# A nanobody against 7,8-dihydroneopterin aldolase

The surface this nanobody covers combines aromatic side chains on the target's strands, a helix bearing histidine and glutamate, and a long loop mixing acidic and hydrophobic residues. The target is 7,8-dihydroneopterin aldolase from Actinomycetota. All structures and binding outcomes here are computed predictions, not measurements.

Target sequence: MTQKIQIKGLRVYGYHGVMEHERDEGQYFIIDASIKVDAKRASSTDDISNTVSYAEIAQLIADNVRHNPVNLLETLAQRIADEVLLAARPWAKSVKITVSKPDAPIDLYFDTVAVTAKAKRQS

Starting nanobody: QVQLQESGGGLVQAGGSLRLSCAASGSSSSIFRAGWYRQAPGKQRELVAVIGPKSIHYADSVKGRFTISRDNAKNTVYLQMDSLRPEDTAVYYCNALMRSNLETTYWGQGTQVTVSS

Backbone model:
């Protein structure tokens, strides 16, 4: 049985992007994370050492977004997904990360642009 | 050519208030994104506040004391500075990204803010 841990709407200021003003001045990014975990281990013991702390994962995501700027939103999303999967071993089966860029420098009307990346446990 | 003009700087006692303005001229295009920066003598320029189409961001040092706003009809950005402290003394610069050219950032010449104890 698979359970899901979700973090929705995590807002972090970062400097990712291809344009000079994005790199120099930054903007907010919004992170949605969904982590599928193996419920057989976690639910059977009720032991915090046998599951993933969403507080620690949220902090890890925020730290990832704050540092080491990249050019592409796809690159950022995949980097977060890979790091979260690694940090949530051995319990996490997969991680889905959506990175939203509501202030993207595009002169059109939209709520946001976003990219979704996935990372899966190797069998 | 797009020009940014800061105004509203001056000398003020600690605990006082100032309102800075940054008016864009030389284009019919509206501001997409604008920011306020400051540079004190002997220090690097630092971000104070940014206003974009969806979001506002403040440096931790000014949160709760400064408010950025904009008037799109006047192509003007404001920085309301309350509860001023001597460490807020600096030259304040605005910049803007105009909707007509999202690759070019324009900068003002700066306005001095001096907060005396």
């Amino acid at each position: 049985m698979t359970q899901k841990i979700q973090i929705k709407g995590l807002r972090v200021y970062g400097y990712h992007g291809v344009m000079e003003h994005e790199r120099d001045e930054g903007q907010y990014f919004i992170i949605d994370a969904s982590i599928k975990v193996d419920a057989k281990r976690a639910s059977s013991t009720d032991d915090i050492s046998n599951t993933v702390s969403y507080a620690e994962i949220a902090q890890l995501i925020a730290d990832n977004v704050r540092h080491n700027p990249v050019n592409l939103l796809e690159t950022l999303a995949q980097r977060i997904a890979d790091e979260v999967l690694l940090a949530a071993r051995p319990w996490a089966k997969s991680v889905k990360i959506t990175v939203s860029k509501p202030d993207a420098p595009i002169d059109l009307y939209f709520d946001t642009v976003a990219v979704t990346a996935k990372a899966k446990r190797q069998s | 050519q797009v020009q940014l003009q800061e105004s509203g700087g001056g000398l003020v006692q600690a605990g006082g208030s100032l309102r800075l303005s940054c008016a864009a001229s030389g284009s019919s295009s509206s501001i997409f994104r604008a920011g306020w920066y400051r540079q004190a003598p002997g220090k690097q320029r630092e971000l104070v506040a940014v206003i974009g189409p969806k979001s506002i961001h403040y440096a931790d040092s000014v949160k709760g004391r400064f408010t950025i706003s904009r008037d799109n009809a006047k192509n003007t950005v404001y920085l309301q500075m309350d509860s001023l402290r001597p460490e807020d003394t600096a030259v304040y610069y605005c910049n803007a990204l105009m909707r007509s050219n999202l690759e070019t950032t324009y900068w003002g010449q700066g306005t001095q803010v001096t907060v005396s104890s």

Numbering runs sequentially along each chain, without an antibody numbering scheme. Every change is to the binder and is made on the incumbent, the best design so far.

## R33N/E103Q

R33N/E103Q probably binds far more loosely than the starting design, and gives no reliable pose. The binder's Arg33, in CDR1, forms a salt bridge with target Glu25 and hydrogen bonds to Tyr13 and the backbone of Glu25 and Gly26. Its Glu103, in CDR3, only grazes target Met19. Losing arginine's reach and charge is the likelier cause, though the changes are not separated.

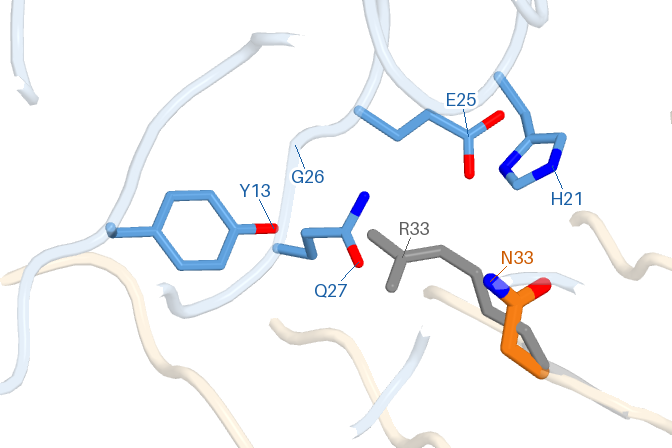
R33N laid onto the earlier pose near target Tyr13, Glu25 and Gly26, with the old side chain gray, the new one orange and target residues blue. Dashes in these pictures mark polar contacts in a single prediction; the description keeps to bonds found in a majority of the models.

## P53F/R99N

With P53F/R99N, the modelled complex appears far less stable than the incumbent's, and its placement is uncertain. The binder's Pro53 in CDR2 rests against target Asp103, while Arg99 in CDR3 pairs with target Asp107. Phenylalanine adds bulk and frees the backbone, and asparagine cannot form a salt bridge. Either could be responsible.

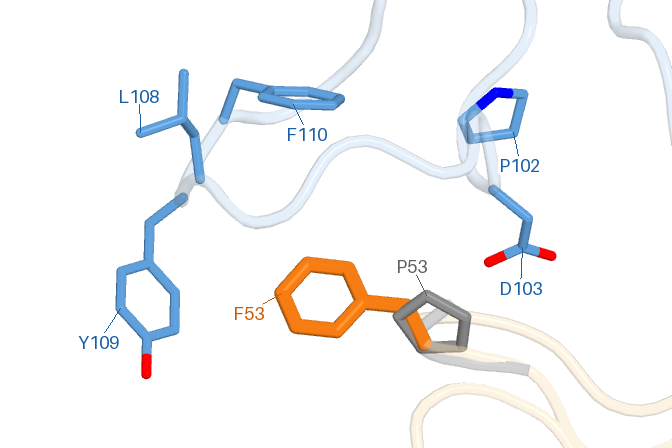
P53F near target Pro102, Asp103 and Phe110.

## K54L/I56D

Predicted binding drops sharply with K54L/I56D, and no convincing pose emerges. The binder's Lys54 in CDR2 lies against target Pro102, Asp103 and Asp111, hydrogen bonding to the backbone of Phe110 and, through its own backbone, to Asp103. Neighbouring Ile56 offers its backbone to target Arg11. Removing an amine and adding a carboxylate plausibly suits this acidic area poorly.

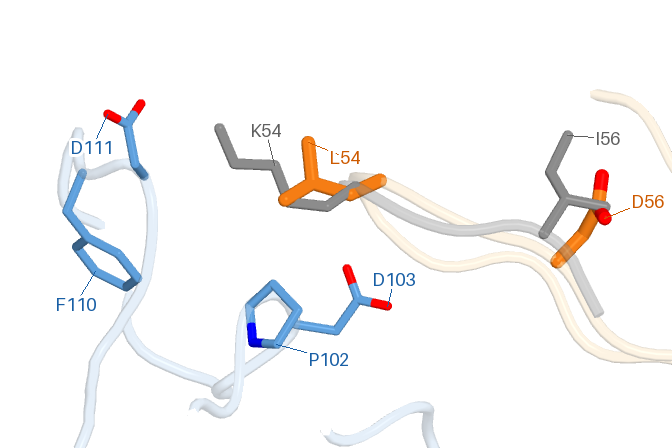
K54L/I56D with target Pro102, Asp103, Phe110 and Asp111.

## K54R/L102I

K54R/L102I greatly reduces predicted binding, leaving the pose unresolved. Arginine keeps the charge at binder position 54 but has a broader tip, which may not fit where the lysine amine meets target Phe110. Isoleucine reshapes the binder's Leu102, a CDR3 residue lying along target Pro105, Ile106 and Asp107. This mutant alone cannot apportion the loss.

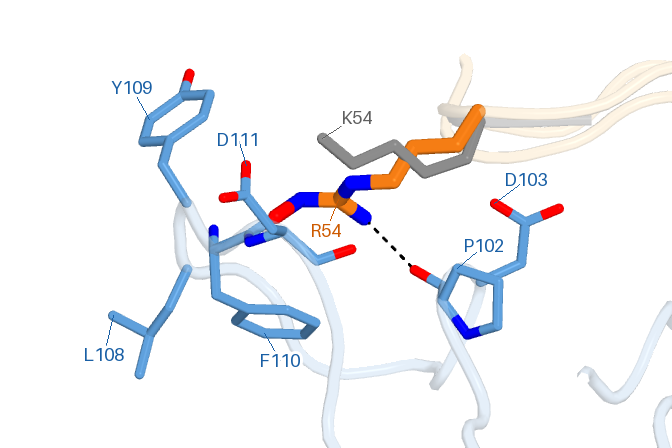
K54R near target Pro102, Asp103, Phe110 and Asp111.

## K54Y/R99K

The predicted verdict on K54Y/R99K is a severely impaired binder, with no dependable pose. Tyrosine puts a neutral ring where the binder's Lys54 reaches between the target's acidic residues. Lysine at 99 stays positive but lacks arginine's forked grip on target Asp107. Both could contribute.

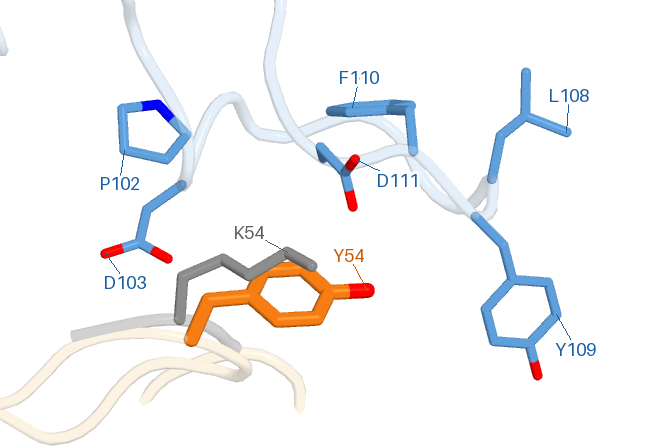
K54Y laid onto the earlier pose near target Asp103, Phe110 and Asp111.

## K54S/S55K

K54S/S55K is probably far looser than the incumbent and cannot be placed reliably. The binder's Ser55 hydrogen bonds to target Asp103 through both side chain and backbone. The swap preserves the charge of CDR2 while moving its lysine along by one residue, suggesting that the placement of these groups matters beyond net charge.

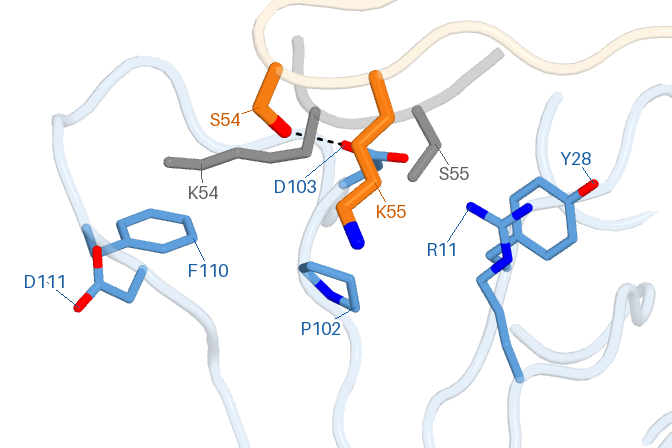
K54S/S55K with target Arg11, Tyr28, Asp103 and Asp111.

## R33S/V50W

Carrying R33S/V50W, the complex is predicted to be much less stable, with no trustworthy pose. Serine is too short to reproduce the binder's Arg33 bonds around target Glu25. Val50, at the start of CDR2, just brushes target Tyr13, and tryptophan may overfill that space. The two effects cannot be separated.

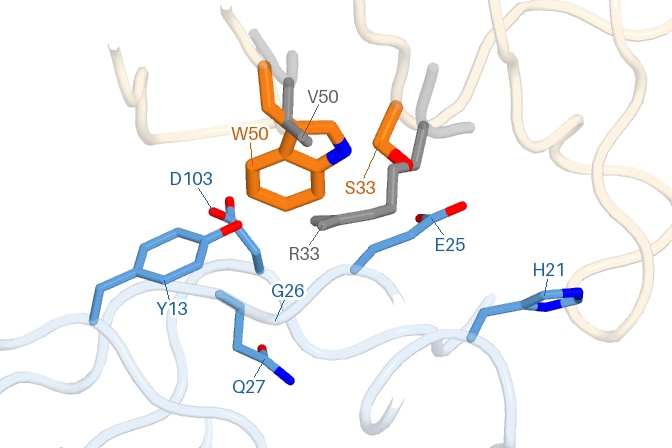
R33S/V50W near target Tyr13, Glu25 and Gly26.

## V50I

Predicted binding goes up with V50I. Where the binder's valine only skims target Tyr13, isoleucine packs against Glu25. The extra carbon probably fills a small gap, and the gain comes even though binder Arg33 loses its salt bridge to Glu25. This mutant becomes the incumbent.

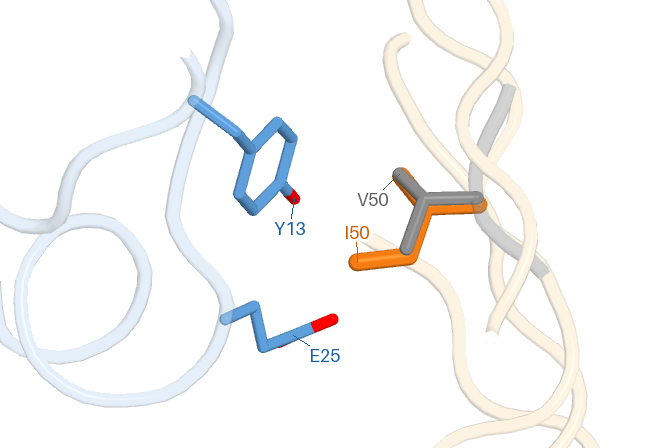
V50I beside target Tyr13 and Glu25.

## R33K/S55N

R33K/S55N boosts predicted binding. The incumbent's Arg33 bonds only to the backbone of target Gly26, whereas lysine restores the Glu25 salt bridge and hydrogen bonds to His21. The binder's Asn55 keeps serine's bonds to target Asp103, adds one to Arg11, and packs against Tyr28 and Asp103. An amide, able to both donate and accept, suits this spot between opposite charges.

In CDR3, binder Leu102 gains a backbone bond to target His21, and binder Glu103 settles against Met19. Neither change can be credited alone, and both are carried forward.

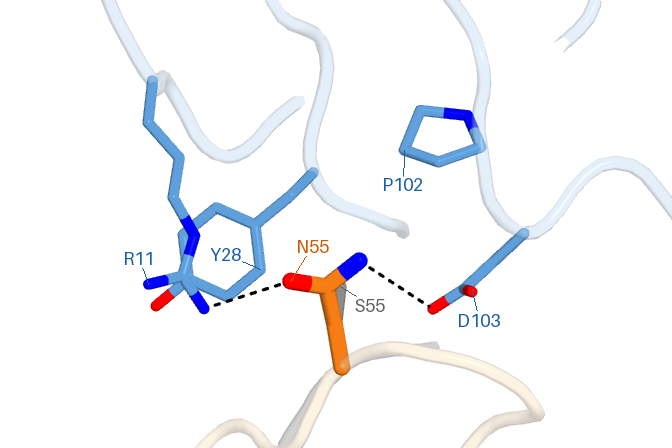
S55N among target Arg11, Tyr28 and Asp103.

## H57N/E103Y

H57N/E103Y comes out as a weaker predicted binder than the incumbent. The binder's His57, in CDR2, packs against target Tyr13 and Tyr28 and hydrogen bonds to Tyr28. Asparagine keeps all of this, and tyrosine at binder position 103 meets target Met19 as glutamate does. The contacts do not explain the decline.

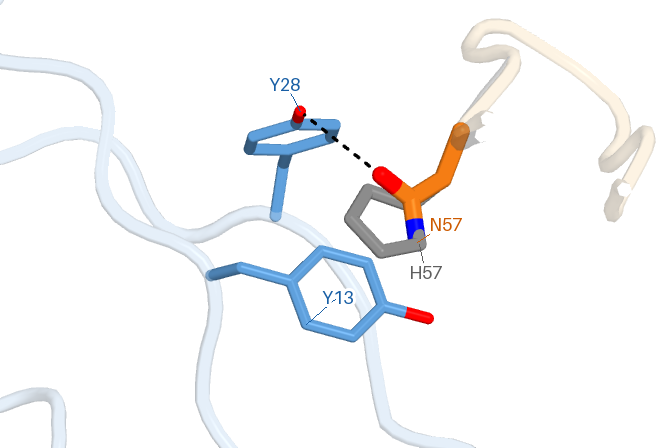
H57N against target Tyr13 and Tyr28.

## K54P/R99S

K54P/R99S is probably far looser than the incumbent, and its pose is undetermined. Proline removes both the amine and the backbone NH of the binder's Lys54, threatening its bonds to target Phe110 and Asp103. Serine gives up the Arg99 salt bridge to target Asp107. Either loss could account for the result.

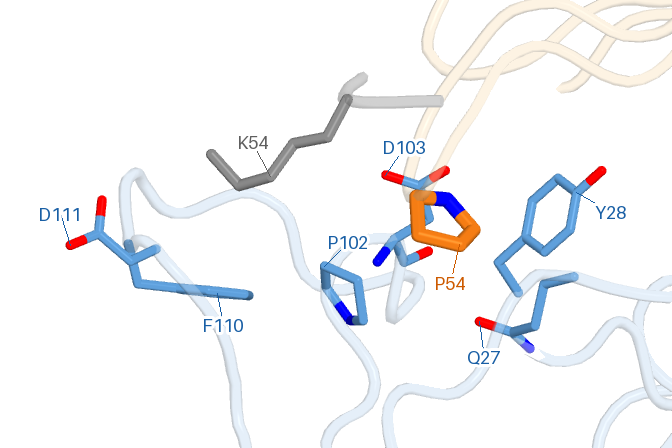
K54P laid onto the earlier pose near target Pro102, Asp103 and Phe110.

## F32L/L102I

With F32L/L102I, the modelled complex appears far less stable and finds no credible pose. The binder's Phe32 in CDR1 and Leu102 in CDR3 both lean on target Pro105. Aromatic rings stack well on proline, so losing the phenylalanine may be costly, but the accompanying change leaves that uncertain.

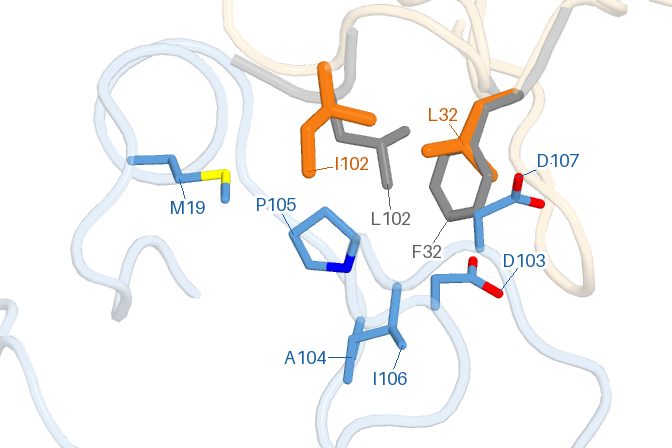
F32L/L102I laid onto the earlier pose around target Pro105, Ile106 and Asp107.

## N95Y

Predicted binding falls steeply with N95Y. The binder's Asn95, at the base of CDR3, hydrogen bonds to target Glu25, while tyrosine merely packs against it. Binder Lys33 also loses its salt bridge to Glu25, and framework Tyr37 its hydrogen bond. The large ring apparently disrupts the polar network around this carboxylate.

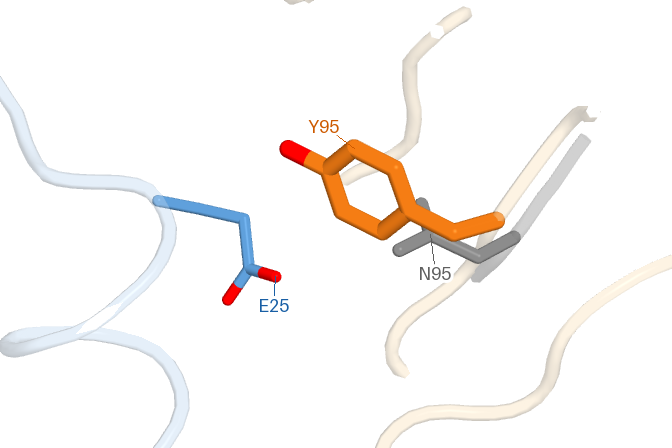
N95Y beside target Glu25.

## H57I

H57I reduces predicted binding. Isoleucine still packs against target Tyr13 and Tyr28 but cannot hydrogen bond to Tyr28. The binder also loses its Tyr37 and Ile50 contacts with target Glu25 and its Asn55 bond to Arg11, while Lys54 regains packing on target Asp103. Since asparagine keeps the Tyr28 bond in H57N/E103Y and that mutant also declines, histidine's flat ring may matter as well as its polarity.

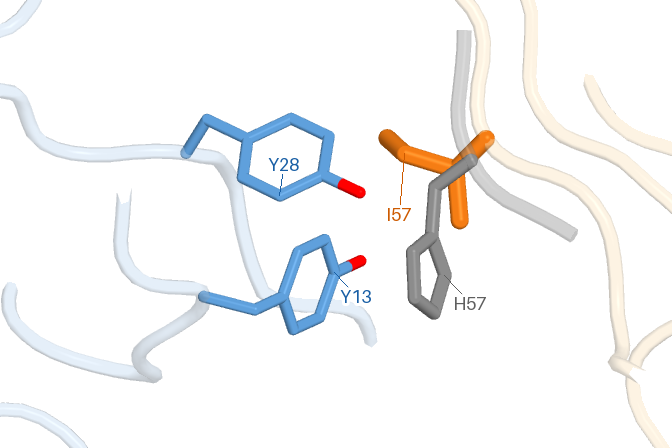
H57I against target Tyr13 and Tyr28.

## L102V

The predicted verdict on L102V is an impaired binder. Valine keeps leucine's backbone bond to target His21 and its contact with Pro105, but no longer reaches Ile106 or Asp107. The binder's Asn55 also loses its bond to target Arg11. Added packing by binder Lys54 on target Asp103 and Arg99 on Tyr109 apparently does not make up for the shorter side chain.

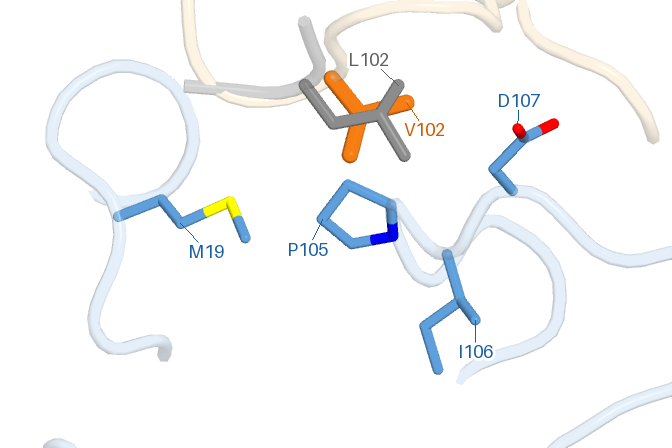
L102V near target Pro105, Ile106 and Asp107.

## I50V/H57N

I50V/H57N probably binds far more loosely than the incumbent. Returning to valine gives up the packing on target Glu25 for a glancing touch on Tyr13, while the binder's Asn57 retains histidine's contacts with Tyr13 and Tyr28. The result fits the earlier predicted gain from V50I, perhaps compounded by loss of the histidine ring.

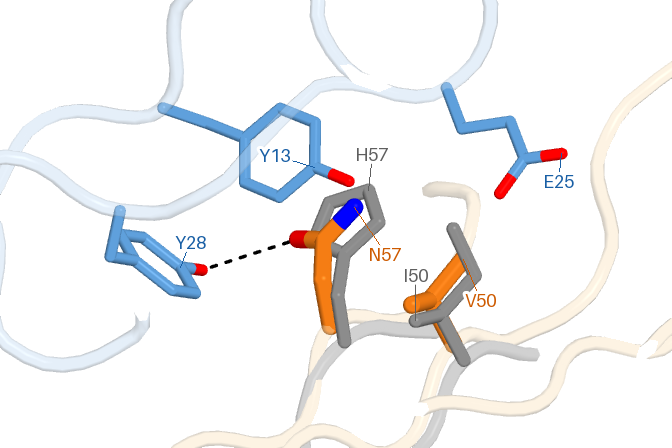
I50V/H57N with target Tyr13, Glu25 and Tyr28.

## P53I/H57N

Carrying P53I/H57N, the modelled complex appears less stable than the incumbent's. The binder's Ile53 trades proline's packing on target Asp103 for a backbone hydrogen bond to it. Asn57 still touches both target tyrosines, but here lacks the bond to Tyr28. Binder Lys54 gains a salt bridge to target Asp111, and Asn55 loses packing on Asp103. Every replacement of His57 accompanies a predicted decline, so Ile53 need not be the cause.

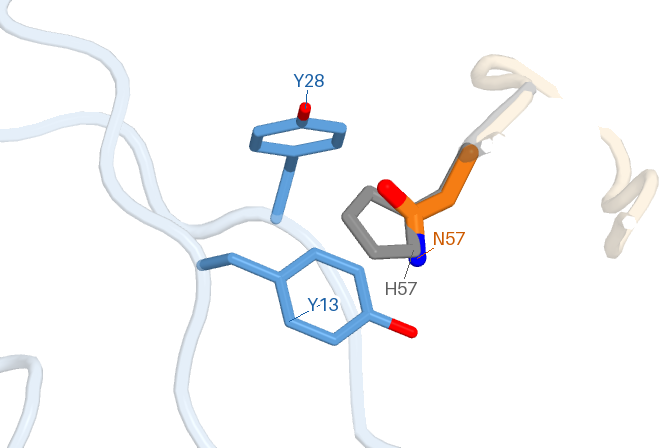
H57N beside target Tyr13 and Tyr28.

## G52L/L97H

Predicted binding rises with G52L/L97H. In CDR2, the binder's Gly52 hardly reaches target Asp103, whereas leucine packs against it. In CDR3, His97 keeps Leu97's contact with target His21 and adds packing and a hydrogen bond to Glu25, a partner better suited to an imidazole than to a hydrocarbon.

Binder Lys33, Arg99 and Leu102 gain packing on target His21, Tyr109 and Met19, respectively. Binder Tyr37 leaves Glu25, and Asn55 loses its backbone bond to target Asp103. The credit cannot be divided between the changes, and the pair becomes the incumbent.

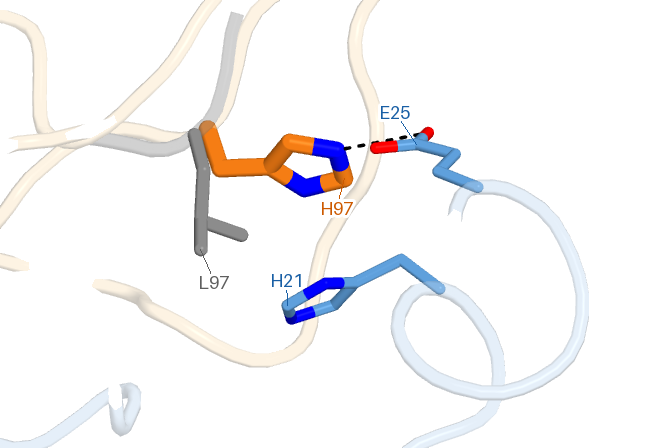
L97H beside target His21 and Glu25.

## L102I

L102I leaves predicted binding about where it is. Isoleucine still covers target Pro105, Ile106 and Asp107, but loses the Met19 contact and the backbone bond to His21, and binder Arg99 leaves Tyr109. New packing by binder Ile50 on target Tyr13, Leu52 on Gln27 and Asn55 on Asp103 may compensate. This tolerance points toward K54R and F32L as the costlier changes in the earlier L102I pairs, although the background differs. The incumbent keeps leucine.

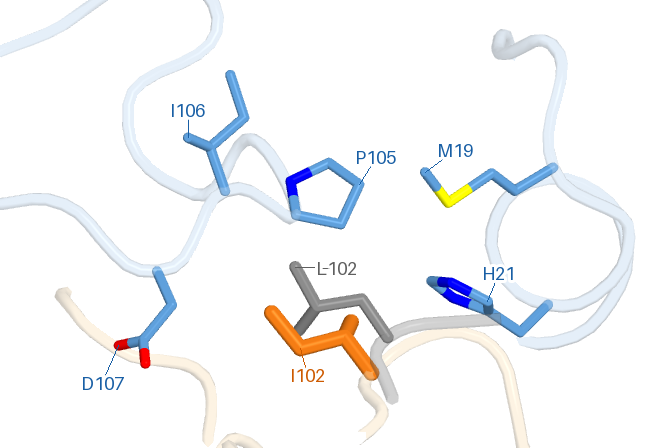
L102I among target Met19, His21, Pro105, Ile106 and Asp107.

## The resulting design

The best design carries R33K/V50I/G52L/S55N/L97H. It is predicted to bind far better than the starting nanobody, with a confidently modelled interface.

Final sequence: QVQLQESGGGLVQAGGSLRLSCAASGSSSSIFKAGWYRQAPGKQRELVAIILPKNIHYADSVKGRFTISRDNAKNTVYLQMDSLRPEDTAVYYCNAHMRSNLETTYWGQGTQVTVSS

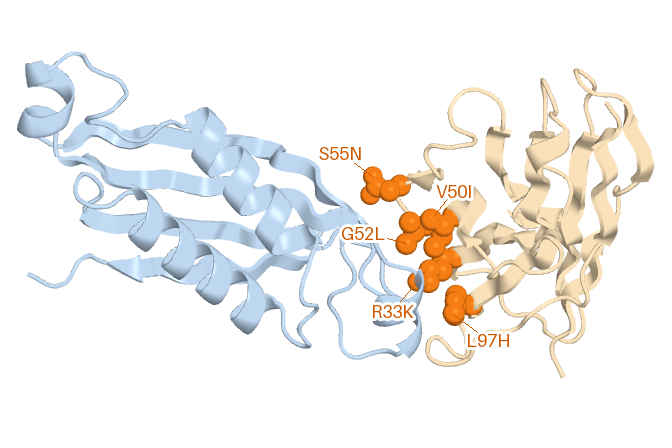
The whole final complex, with the target pale blue, the binder pale orange and the side chains that differ from the start as orange spheres.

## What this target wants

Around target His21 and Glu25, the predictions favor a positive charge supported by compact hydrogen bond donors: binder Lys33, Asn95 and His97. Isoleucine is preferred to valine at nearby position 50, although its Glu25 contact does not persist in the final model.

At the target's Pro102, Asp103, Phe110 and Asp111, they favor binder Lys54, with Leu52 and Pro53 packing against Asp103 and Asn55 linking it to Arg11. Target Tyr13 and Tyr28 are best served by the polar ring of binder His57. Along target Pro105 to Tyr109, the preference is for aromatic Phe32, a leucine-sized hydrophobe at binder position 102, and Arg99 paired with Asp107.

The predictions argue against tyrosine at binder position 95, valine at 102, replacing His57, and short neutral residues at 33. Every mutant that alters Lys54 or Arg99 also fares very poorly. The evidence for positions 32, 33, 52 to 55, 97 and 99 comes only from paired changes, so their individual roles remain inferences.